# Tuning an antibody against a bacterial dehydratase

The target is a putative pterin-4-alpha-carbinolamine dehydratase from Bacillales. The site spans part of a helix, several strands and neighbouring loops, and the binder is an antibody Fv.

Target sequence: MERLSDEQVQQELDKLPNWKLVDEKWIRRRYKFKDYLDGVEFVRKVAEYAESKNHHPNIAIDYKVVTLKISSWEMRGLTDLDFEMVHHFDELYEG

Starting design: VH: QITLKESGPTLVKPTQTLTLTCTVSGFSLTTYSVHWIRQPPGKALEWLGVIYGGGRTQYNAAFMSRLTITKDNSKNQVVLTMNNMDPVDTATYYCARSDDSKDAFDYWGQGTLVTVSS VL: DIQMTQSPSSLSASVGDRVTITCKASQDVGKYLAWYQQKPGKAPKLLIYDGSNRYTGVPDRFSGSGYGTDFTFTISSLQPEDIATYFCQQYLEVTYTFGQGTKLEIK

The predicted pose of the binder on its target:
């Protein structure tokens, strides 16, 4: 898995309007929930998926808002795997 | 020292196109996002849109049909173009930077009043 | 869009008074709410972010609280230099939206 160029990162982010590039090398999205426990259940699904990929986002729960932030920090940037995973995180949220 | 400054015409006629330039200093346009916000007299601030470090834009749906934001990273300039101006578009126009880690607008320009009238 | 309703629209207070301004969001914005100060003829300044965190260099008399839909901004002891308009802004979702502002005057 190779680090994506800045142009490739921008092209991928164009497909993901809810994701933002932060801290130069990370992408982040905030997910809101009507009930706190729905957010905890979402985190459980995210965690199981991340474990299956052996690649893990930073996960923060601020009551009814879950923040996911991901990077391939050993590659000092973002990879195709990061974008594959965030698309799946969005699918888990929609479902 | 981080600064933003809006420049452009202060008077435009109805139907004309407004072009405003935000000149920035003290940070890189490739790293930070720059937003355009306006305030009609006596009314709340309205967010117009953003250009991100990589050049991607997002617009307020109410304005997106007539709004374009572009930038030149080497000139430290962000340009707002707004077509088909109407007297209701009279406002003070601001550019502002997103706080990268906090998403709030941590630095603003002083604003420029644009009057739309015959 | 998430509507931000701010109250009061204006108020007058004496030096030393405790001043409270409220902001209500039409939808849950979590903690993602900022407060700004704008003095006449000047650029807005960020005071509070994430509902309650003071921005760098902001005096301790300014504070914020709240989560979700109901937020409060407080000046614990009003100073003469605090004459300004104060407004809230949500940043959970794009489109970002602002309260109409509260004009604060000294009696």
């Amino acid at each position: 898995m190779e680090r994506l160029s800045d142009e490739q990162v921008q092209q991928e982010l164009d497909k993901l309007p809810n994701w933002k590039l932060v801290d130069e090398k990370w992408i982040r999205r905030r997910y809101k929930f009507k009930d706190y426990l729905d957010g905890v259940e979402f985190v459980r699904k995210v965690a199981e998926y991340a474990e299956s990929k052996n690649h893990h986002p930073n996960i923060a729960i601020d009551y009814k808002v879950v923040t996911l932030k991901i990077s391939s920090w050993e590659m000092r940037g973002l990879t195709d795997l990061d974008f594959e995973m965030v698309h799946h995180f969005d699918e888990l949220y929609e479902g | 020292q981080i600064t933003l400054k809006e420049s452009g015409p202060t008077l435009v006629k109805p139907t004309q196109t407004l072009t405003l330039t935000c000149t920035v200093s003290g940070f890189s346009l490739t790293t930070y996002s720059v937003h355009w916000i306006r305030q009609p007299p006596g009314k709340a601030l309205e967010w117009l849109g953003v250009i991100y470090g990589g050049g991607r834009t997002q617009y307020n749906a109410a304005f997106m049909s007539r709004l374009t934001i572009t930038k030149d990273n080497s000139k430290n300039q962000v340009v707002l173009t707004m077509n088909n101006m109407d007297p209701v578009d009279t406002a003070t126009y601001y550019c502002a930077r997103s706080d990268d880690s906090k998403d709030a607008f941590d630095y603003w320009g002083q604003g420029t009043l644009v009057t739309v009238s015959s | 869009d998430i509507q931000m309703t701010q109250s009061p629209s204006s108020l007058s207070a004496s030096v030393g008074d405790r001043v409270t301004i409220t902001c209500k969001a039409s939808q849950d914005v979590g903690k993602y709410l900022a407060w700004y100060q704008q003095k006449p003829g000047k650029a807005p300044k960020l005071l509070i972010y994430d509902g309650s965190n003071r921005y760098t260099g902001v005096p301790d008399r300014f504070s914020g609280s709240g989560y979700g839909t109901d937020f409060t901004f407080t000046i614990s002891s009003l100073q003469p230099e605090d004459i300004a308009t104060y407004f809230c802004q949500q940043y959970l979702e794009v489109t970002y939206t602002f309260g109409q502002g509260t004009k604060l005057e000294i009696k």

Binder residues are marked HC for the heavy chain or LC for the light chain, and numbering is sequential along each chain. All structures and effects on binding described here come from calculation, not experiment.

In the starting model, HC D103 forms salt bridges with a basic patch made of target K20, R28 and R30. LC Y32 and LC L92 rest against target R30 and V65, while HC R56 pairs with target D14.

Trial 1. What happens when HC D100→G is combined with LC E93→D? Prediction: computed binding goes down, so the start remains the working design. HC D100 hydrogen-bonds to the backbone of target D23, despite their like charges, and LC E93 forms a salt bridge with target K32. Glycine removes a side chain and aspartate shortens one, which may cost both interactions. The variant has no reliable modelled pose, and neither change can be blamed alone.

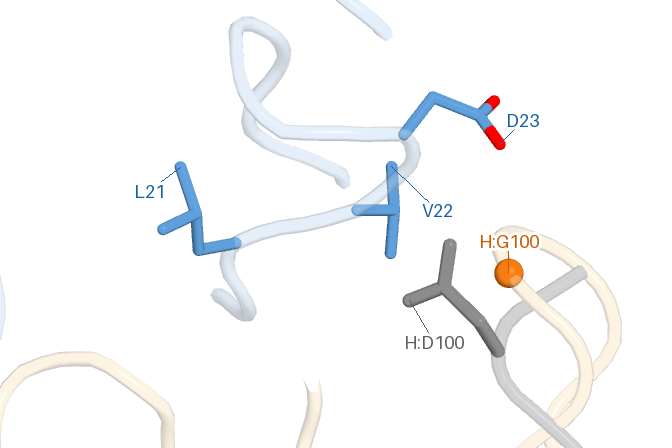
HC D100→G beside target L21, V22 and D23, with the old side chain in gray, the new one in orange and target residues in blue. Throughout, dashed lines are the polar contacts of just the one model drawn; some don't hold up in repeat predictions, and the text doesn't count them.

Trial 2. What does HC S98→L do in CDR-H3? Prediction: it is expected to enhance affinity, and it enters the working design. Serine and leucine both only graze target K20, so the differences lie elsewhere. HC Y52 now packs against target L21, and the backbones of HC G53 and G54 hydrogen-bond to target E24, while HC D103 loses its packing with target K20. Leucine may act indirectly, by shifting how the heavy-chain loops sit.

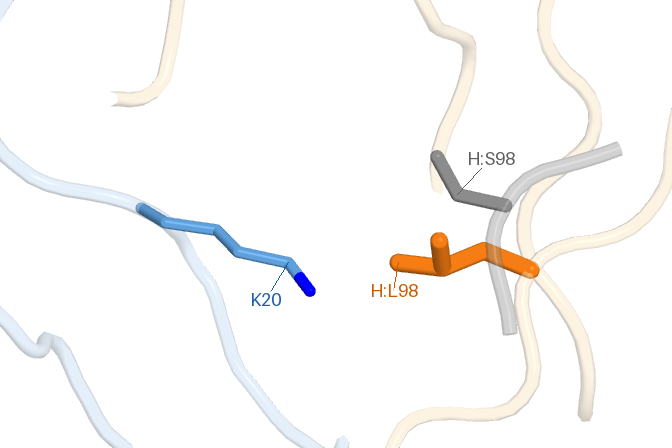
HC S98→L shown with target K20.

Trial 3. How does HC Q58→M fare in CDR-H2? Prediction: computed binding goes down, and glutamine stays. Its amide hydrogen-bonds to the backbone of target W19, whereas methionine cannot replace that bond and merely brushes target P17. HC Y52 also moves from target L21 to K20, and the CDR-H2 backbone bonds to target E24 disappear. Glutamine probably helps hold this loop in position.

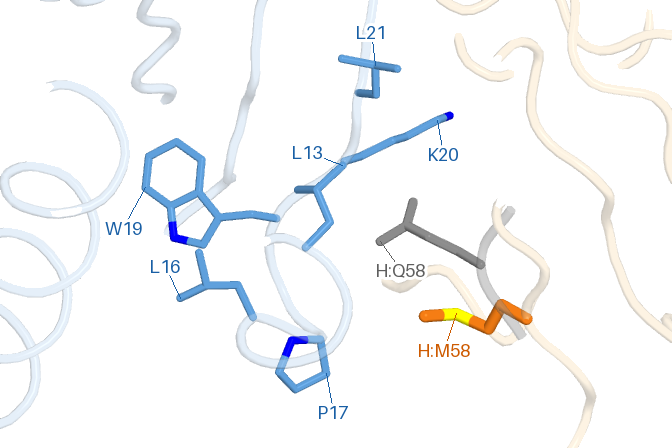
HC Q58→M with target residues including P17, W19, K20 and L21.

Trial 4. What follows from LC Y32→F in CDR-L1? Prediction: the change is expected to reduce affinity and is set aside. Tyrosine lies against target R30 and V65, and phenylalanine keeps the ring while dropping the hydroxyl. The variant cannot be placed with confidence, and the old contacts do not explain the loss.

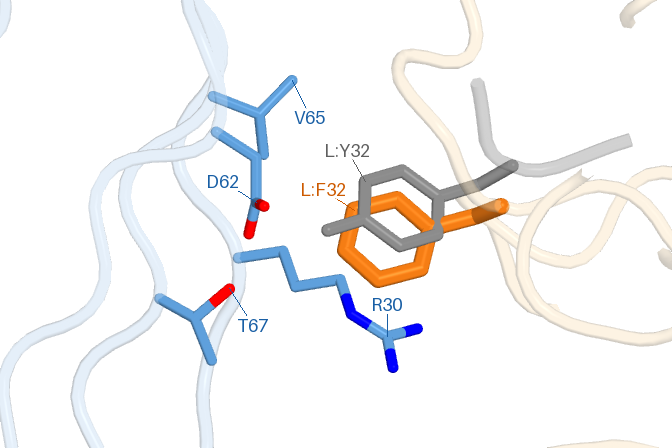
LC Y32→F among target R30, D62, V65 and T67.

Trial 5. What if CDR-H3 takes HC D100→Y? Prediction: computed binding falls sharply, so aspartate remains. In the working design, it sits near the like-charged target D23 but also forms a salt bridge with target K20. Tyrosine gives up the charge and adds bulk, and no dependable pose emerges. Those costs may outweigh any relief from repulsion.

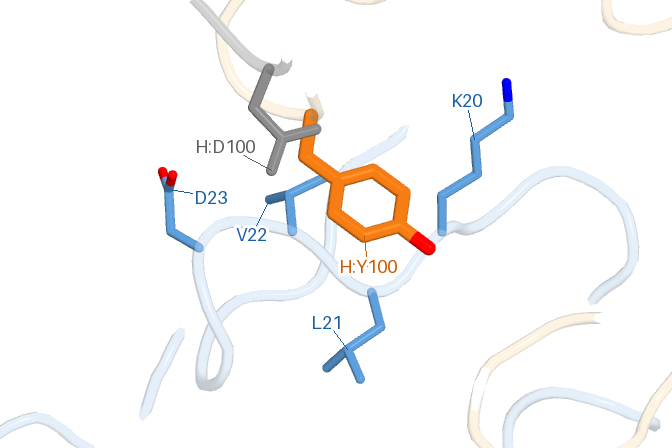
HC D100→Y beside target K20, L21, V22 and D23.

Trial 6. How does the design respond to HC T57→L? Prediction: affinity is expected to be greatly reduced, and threonine is retained. This CDR-H2 residue hydrogen-bonds to target Q10 through its backbone. Leucine could in principle do the same, yet its pose is uncertain. Threonine's small, beta-branched side chain may support the local shape.

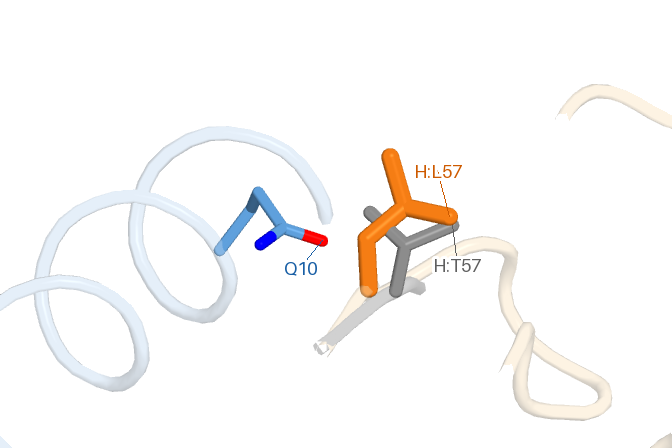
HC T57→L near target Q10, with the variant overlaid on the earlier design's pose.

Trial 7. What comes of HC G54→I in CDR-H2? Prediction: computed binding goes up, and the change is carried forward. Glycine offers a backbone hydrogen bond to target E24, whereas isoleucine reaches target D6, V9 and L21. Covering the nonpolar valine and leucine plausibly explains the gain. HC R56 leaves those same residues to pair with target D14 again. Hydrogen bonds also appear from the LC D28 backbone to target K32 and from LC Y96 to target K20.

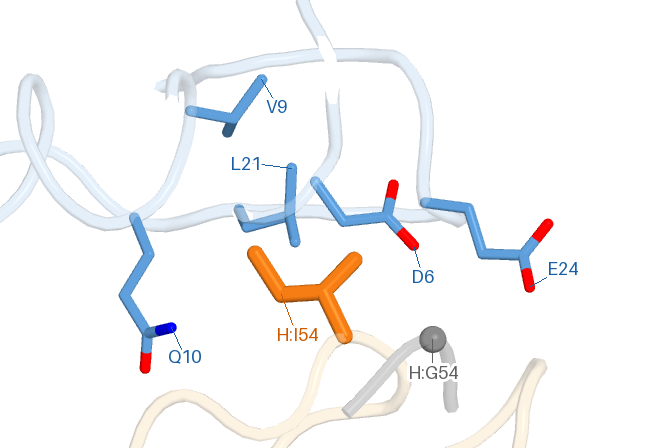
HC G54→I with target D6, V9, Q10, L21 and E24.

Trial 8. What is the effect of LC Y96→W in CDR-L3? Prediction: it is expected to reduce affinity, so the working design keeps tyrosine. The hydrogen bond to target K20 gives way to a glancing contact, probably because tryptophan has no hydroxyl to accept a bond from lysine. A new bond between LC Y32 and target D62 apparently does not compensate.

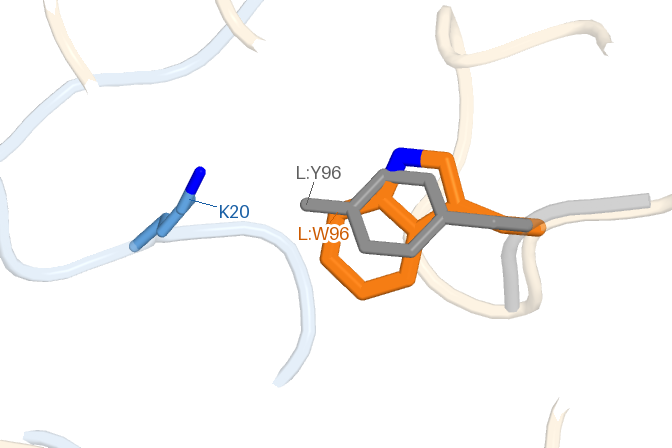
LC Y96→W shown with target K20.

Trial 9. What do HC T31→S and LC V94→E do together? Prediction: modelled binding is improved, and both are adopted. In CDR-H1, threonine packs against target E24 and bonds to it through the backbone, while serine makes no lasting contact. In CDR-L3, valine rests on target K20, which glutamate hardly reaches. Elsewhere, HC R56 gains a hydrogen bond to the target Q10 backbone, and LC Q27 loses its bond to target K32. These contacts do not readily explain the gain, and neither change can take sole credit.

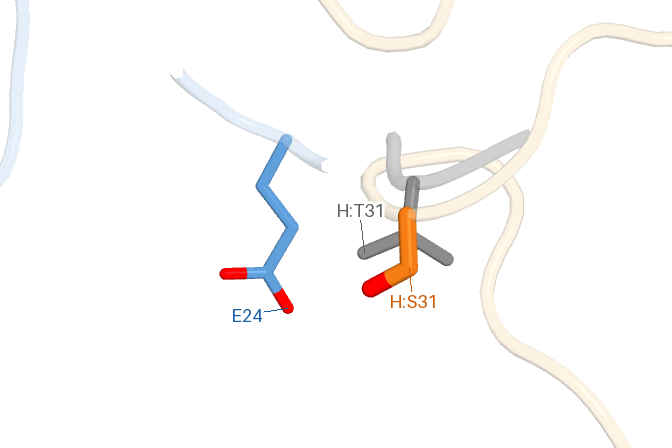
HC T31→S shown with target E24.

Trial 10. Where does LC L92→T lead? Prediction: computed binding goes down, and leucine stays. This CDR-L3 leucine spans target R30 and K32, but threonine reaches only K32. HC Y52 also loses packing against target K20. The longer hydrophobic side chain seems better suited to the hydrocarbon stems of these basic residues.

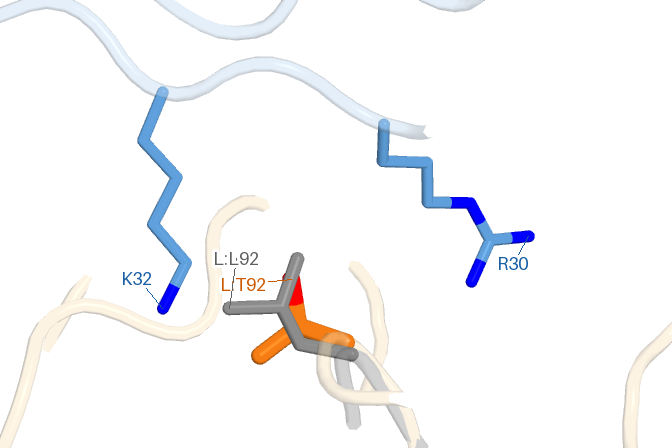
LC L92→T beside target R30 and K32.

Trial 11. How does pairing HC I54→W with LC Y32→V turn out? Prediction: the pair is expected to reduce affinity greatly, and neither is kept. HC I54 fits against target D6, V9, Q10 and L21, while LC Y32 covers target R30 and V65 and hydrogen-bonds to T67. The variant has no trustworthy pose. Tryptophan may be too large, valine too short, or both.

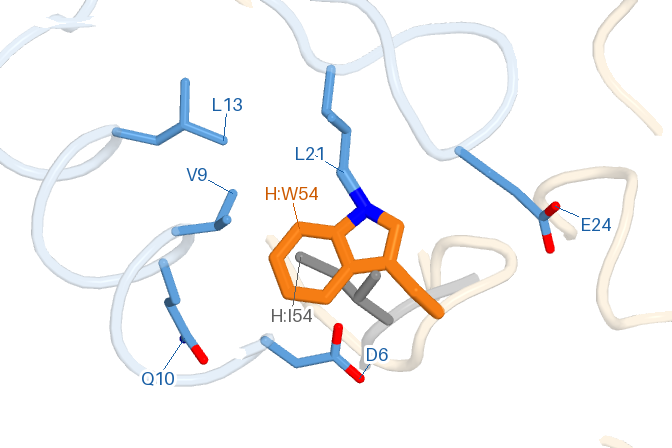
HC I54→W among target D6, V9, Q10, L13, L21 and E24.

Trial 12. What about LC L92→R? Prediction: computed binding drops steeply, leaving the working design as it is. Arginine puts a positive charge where leucine lies against target R30 and K32. Repulsion is a likely cause, although there is no reliable pose to confirm it.

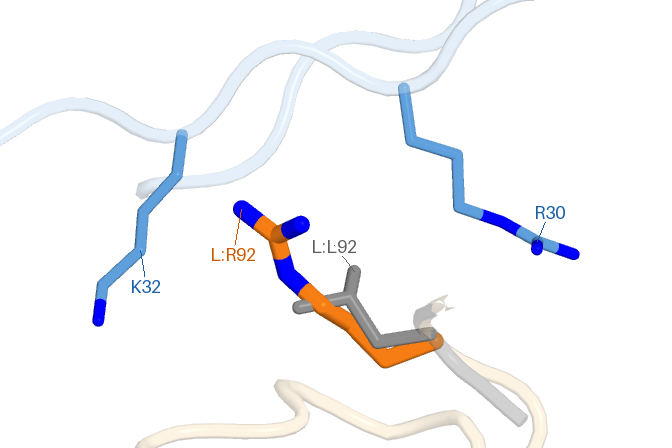
LC L92→R beside target R30 and K32.

Trial 13. What results from HC R56→A in CDR-H2? Prediction: it is expected to enhance affinity and joins the working design. Arginine packs against target Q10 and L13, bonds to their backbones and pairs with target D14. Alanine keeps only the packing with Q10. However, HC T57 now bonds to target Q10 through both backbone and side chain, and HC Y52 meets target L21. HC I54 loses contact with target D6, and LC D28 and LC Y32 lose their bonds to target K32 and T67, respectively. A small residue may let its neighbours settle into a better overall fit.

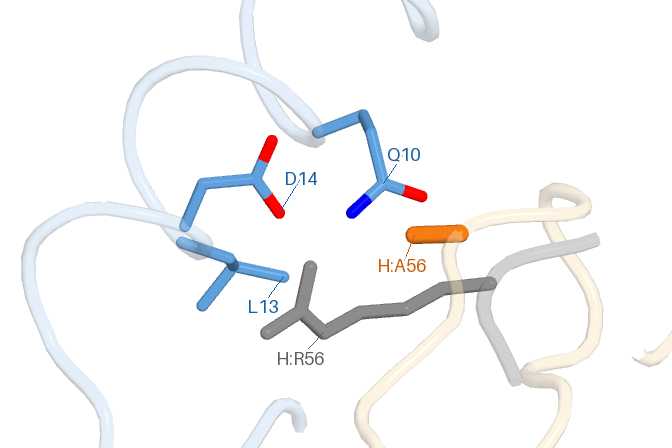
HC R56→A with target Q10, L13 and D14.

Trial 14. How does LC Y32→F behave in this background? Prediction: modelled binding is essentially unchanged, and tyrosine stays. Both rings lie against target R30 and V65. The hydroxyl looks dispensable here, though trial 4 suggests that its value depends on the rest of the design.

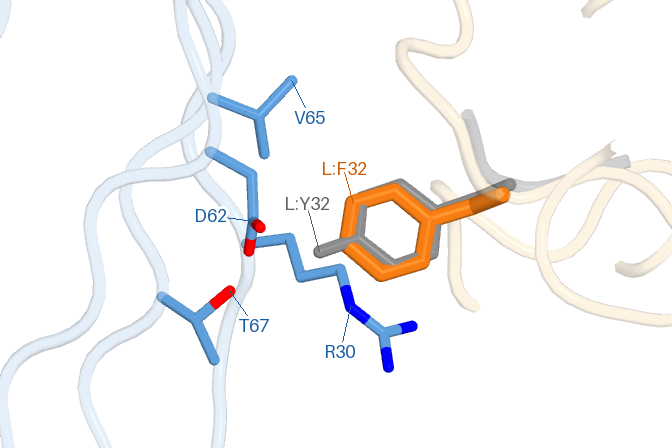
LC Y32→F with target R30, D62, V65 and T67.

Trial 15. What happens with LC E94→V, a return to the starting residue? Prediction: computed binding goes up, and valine is kept. Glutamate by now packs against target K20, whereas valine settles on target N18 and W19. LC E93 loses its salt bridge with target K32. A compact nonpolar side chain seems to suit this loop in this background, which cautions against crediting glutamate for trial 9.

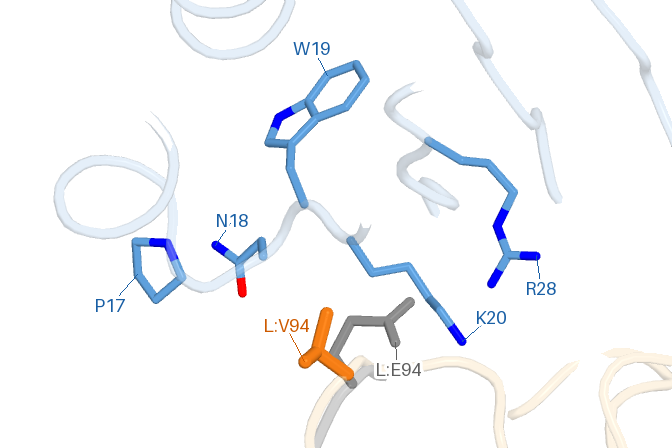
LC E94→V among target P17, N18, W19, K20 and R28.

The design from trial 15 is the best of the series, with predicted binding greatly improved over the start. It carries HC T31→S, G54→I, R56→A and S98→L, together with the starting light chain.

Final design: VH: QITLKESGPTLVKPTQTLTLTCTVSGFSLTSYSVHWIRQPPGKALEWLGVIYGIGATQYNAAFMSRLTITKDNSKNQVVLTMNNMDPVDTATYYCARLDDSKDAFDYWGQGTLVTVSS VL: DIQMTQSPSSLSASVGDRVTITCKASQDVGKYLAWYQQKPGKAPKLLIYDGSNRYTGVPDRFSGSGYGTDFTFTISSLQPEDIATYFCQQYLEVTYTFGQGTKLEIK

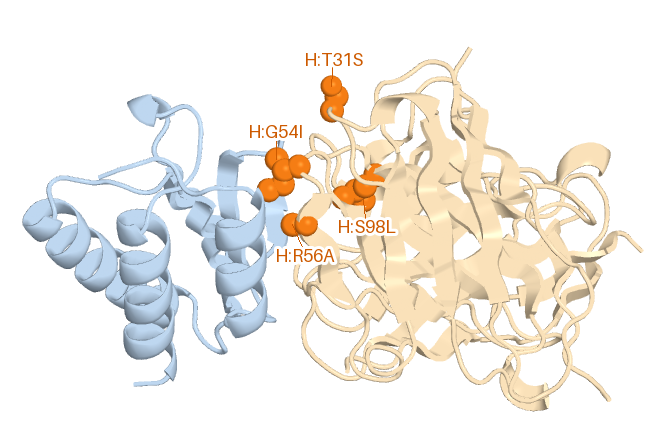
The whole final complex, with the target in pale blue, the binder in pale orange and side chains that differ from the start as orange spheres.

What does this target want from a binder? Along its helix and the nearby strand, the predictions favor a closely fitted CDR-H2. That means a medium-sized hydrophobic residue at HC 54 against target V9 and L21, the ring of HC Y52 on target L21, and a small residue at HC 56. Polar HC T57 and Q58 bond to target Q10 and the W19 backbone, while the loop's own backbone meets target E24. Leucine is favored at HC 98 despite little direct contact.

Around the target's basic residues, the favored design combines charge with packing. Acidic HC D103 faces target K20, R28 and R30, and LC Y96 bonds to K20. An aromatic ring at LC 32 and leucine at LC 92 cover the surface around target R30 and V65, with valine at LC 94 against target N18 and W19. HC D100 holds the target D23 backbone. LC K31 and Y67 engage target D62 and its adjoining loop, although neither they nor HC D103 are varied here.

The predictions argue against positive charge or a shorter side chain at LC 92, tyrosine at HC 100, leucine at HC 57, and giving up the hydrogen bonds of HC Q58 or LC Y96. They also strongly disfavor combining tryptophan at HC 54 with valine at LC 32.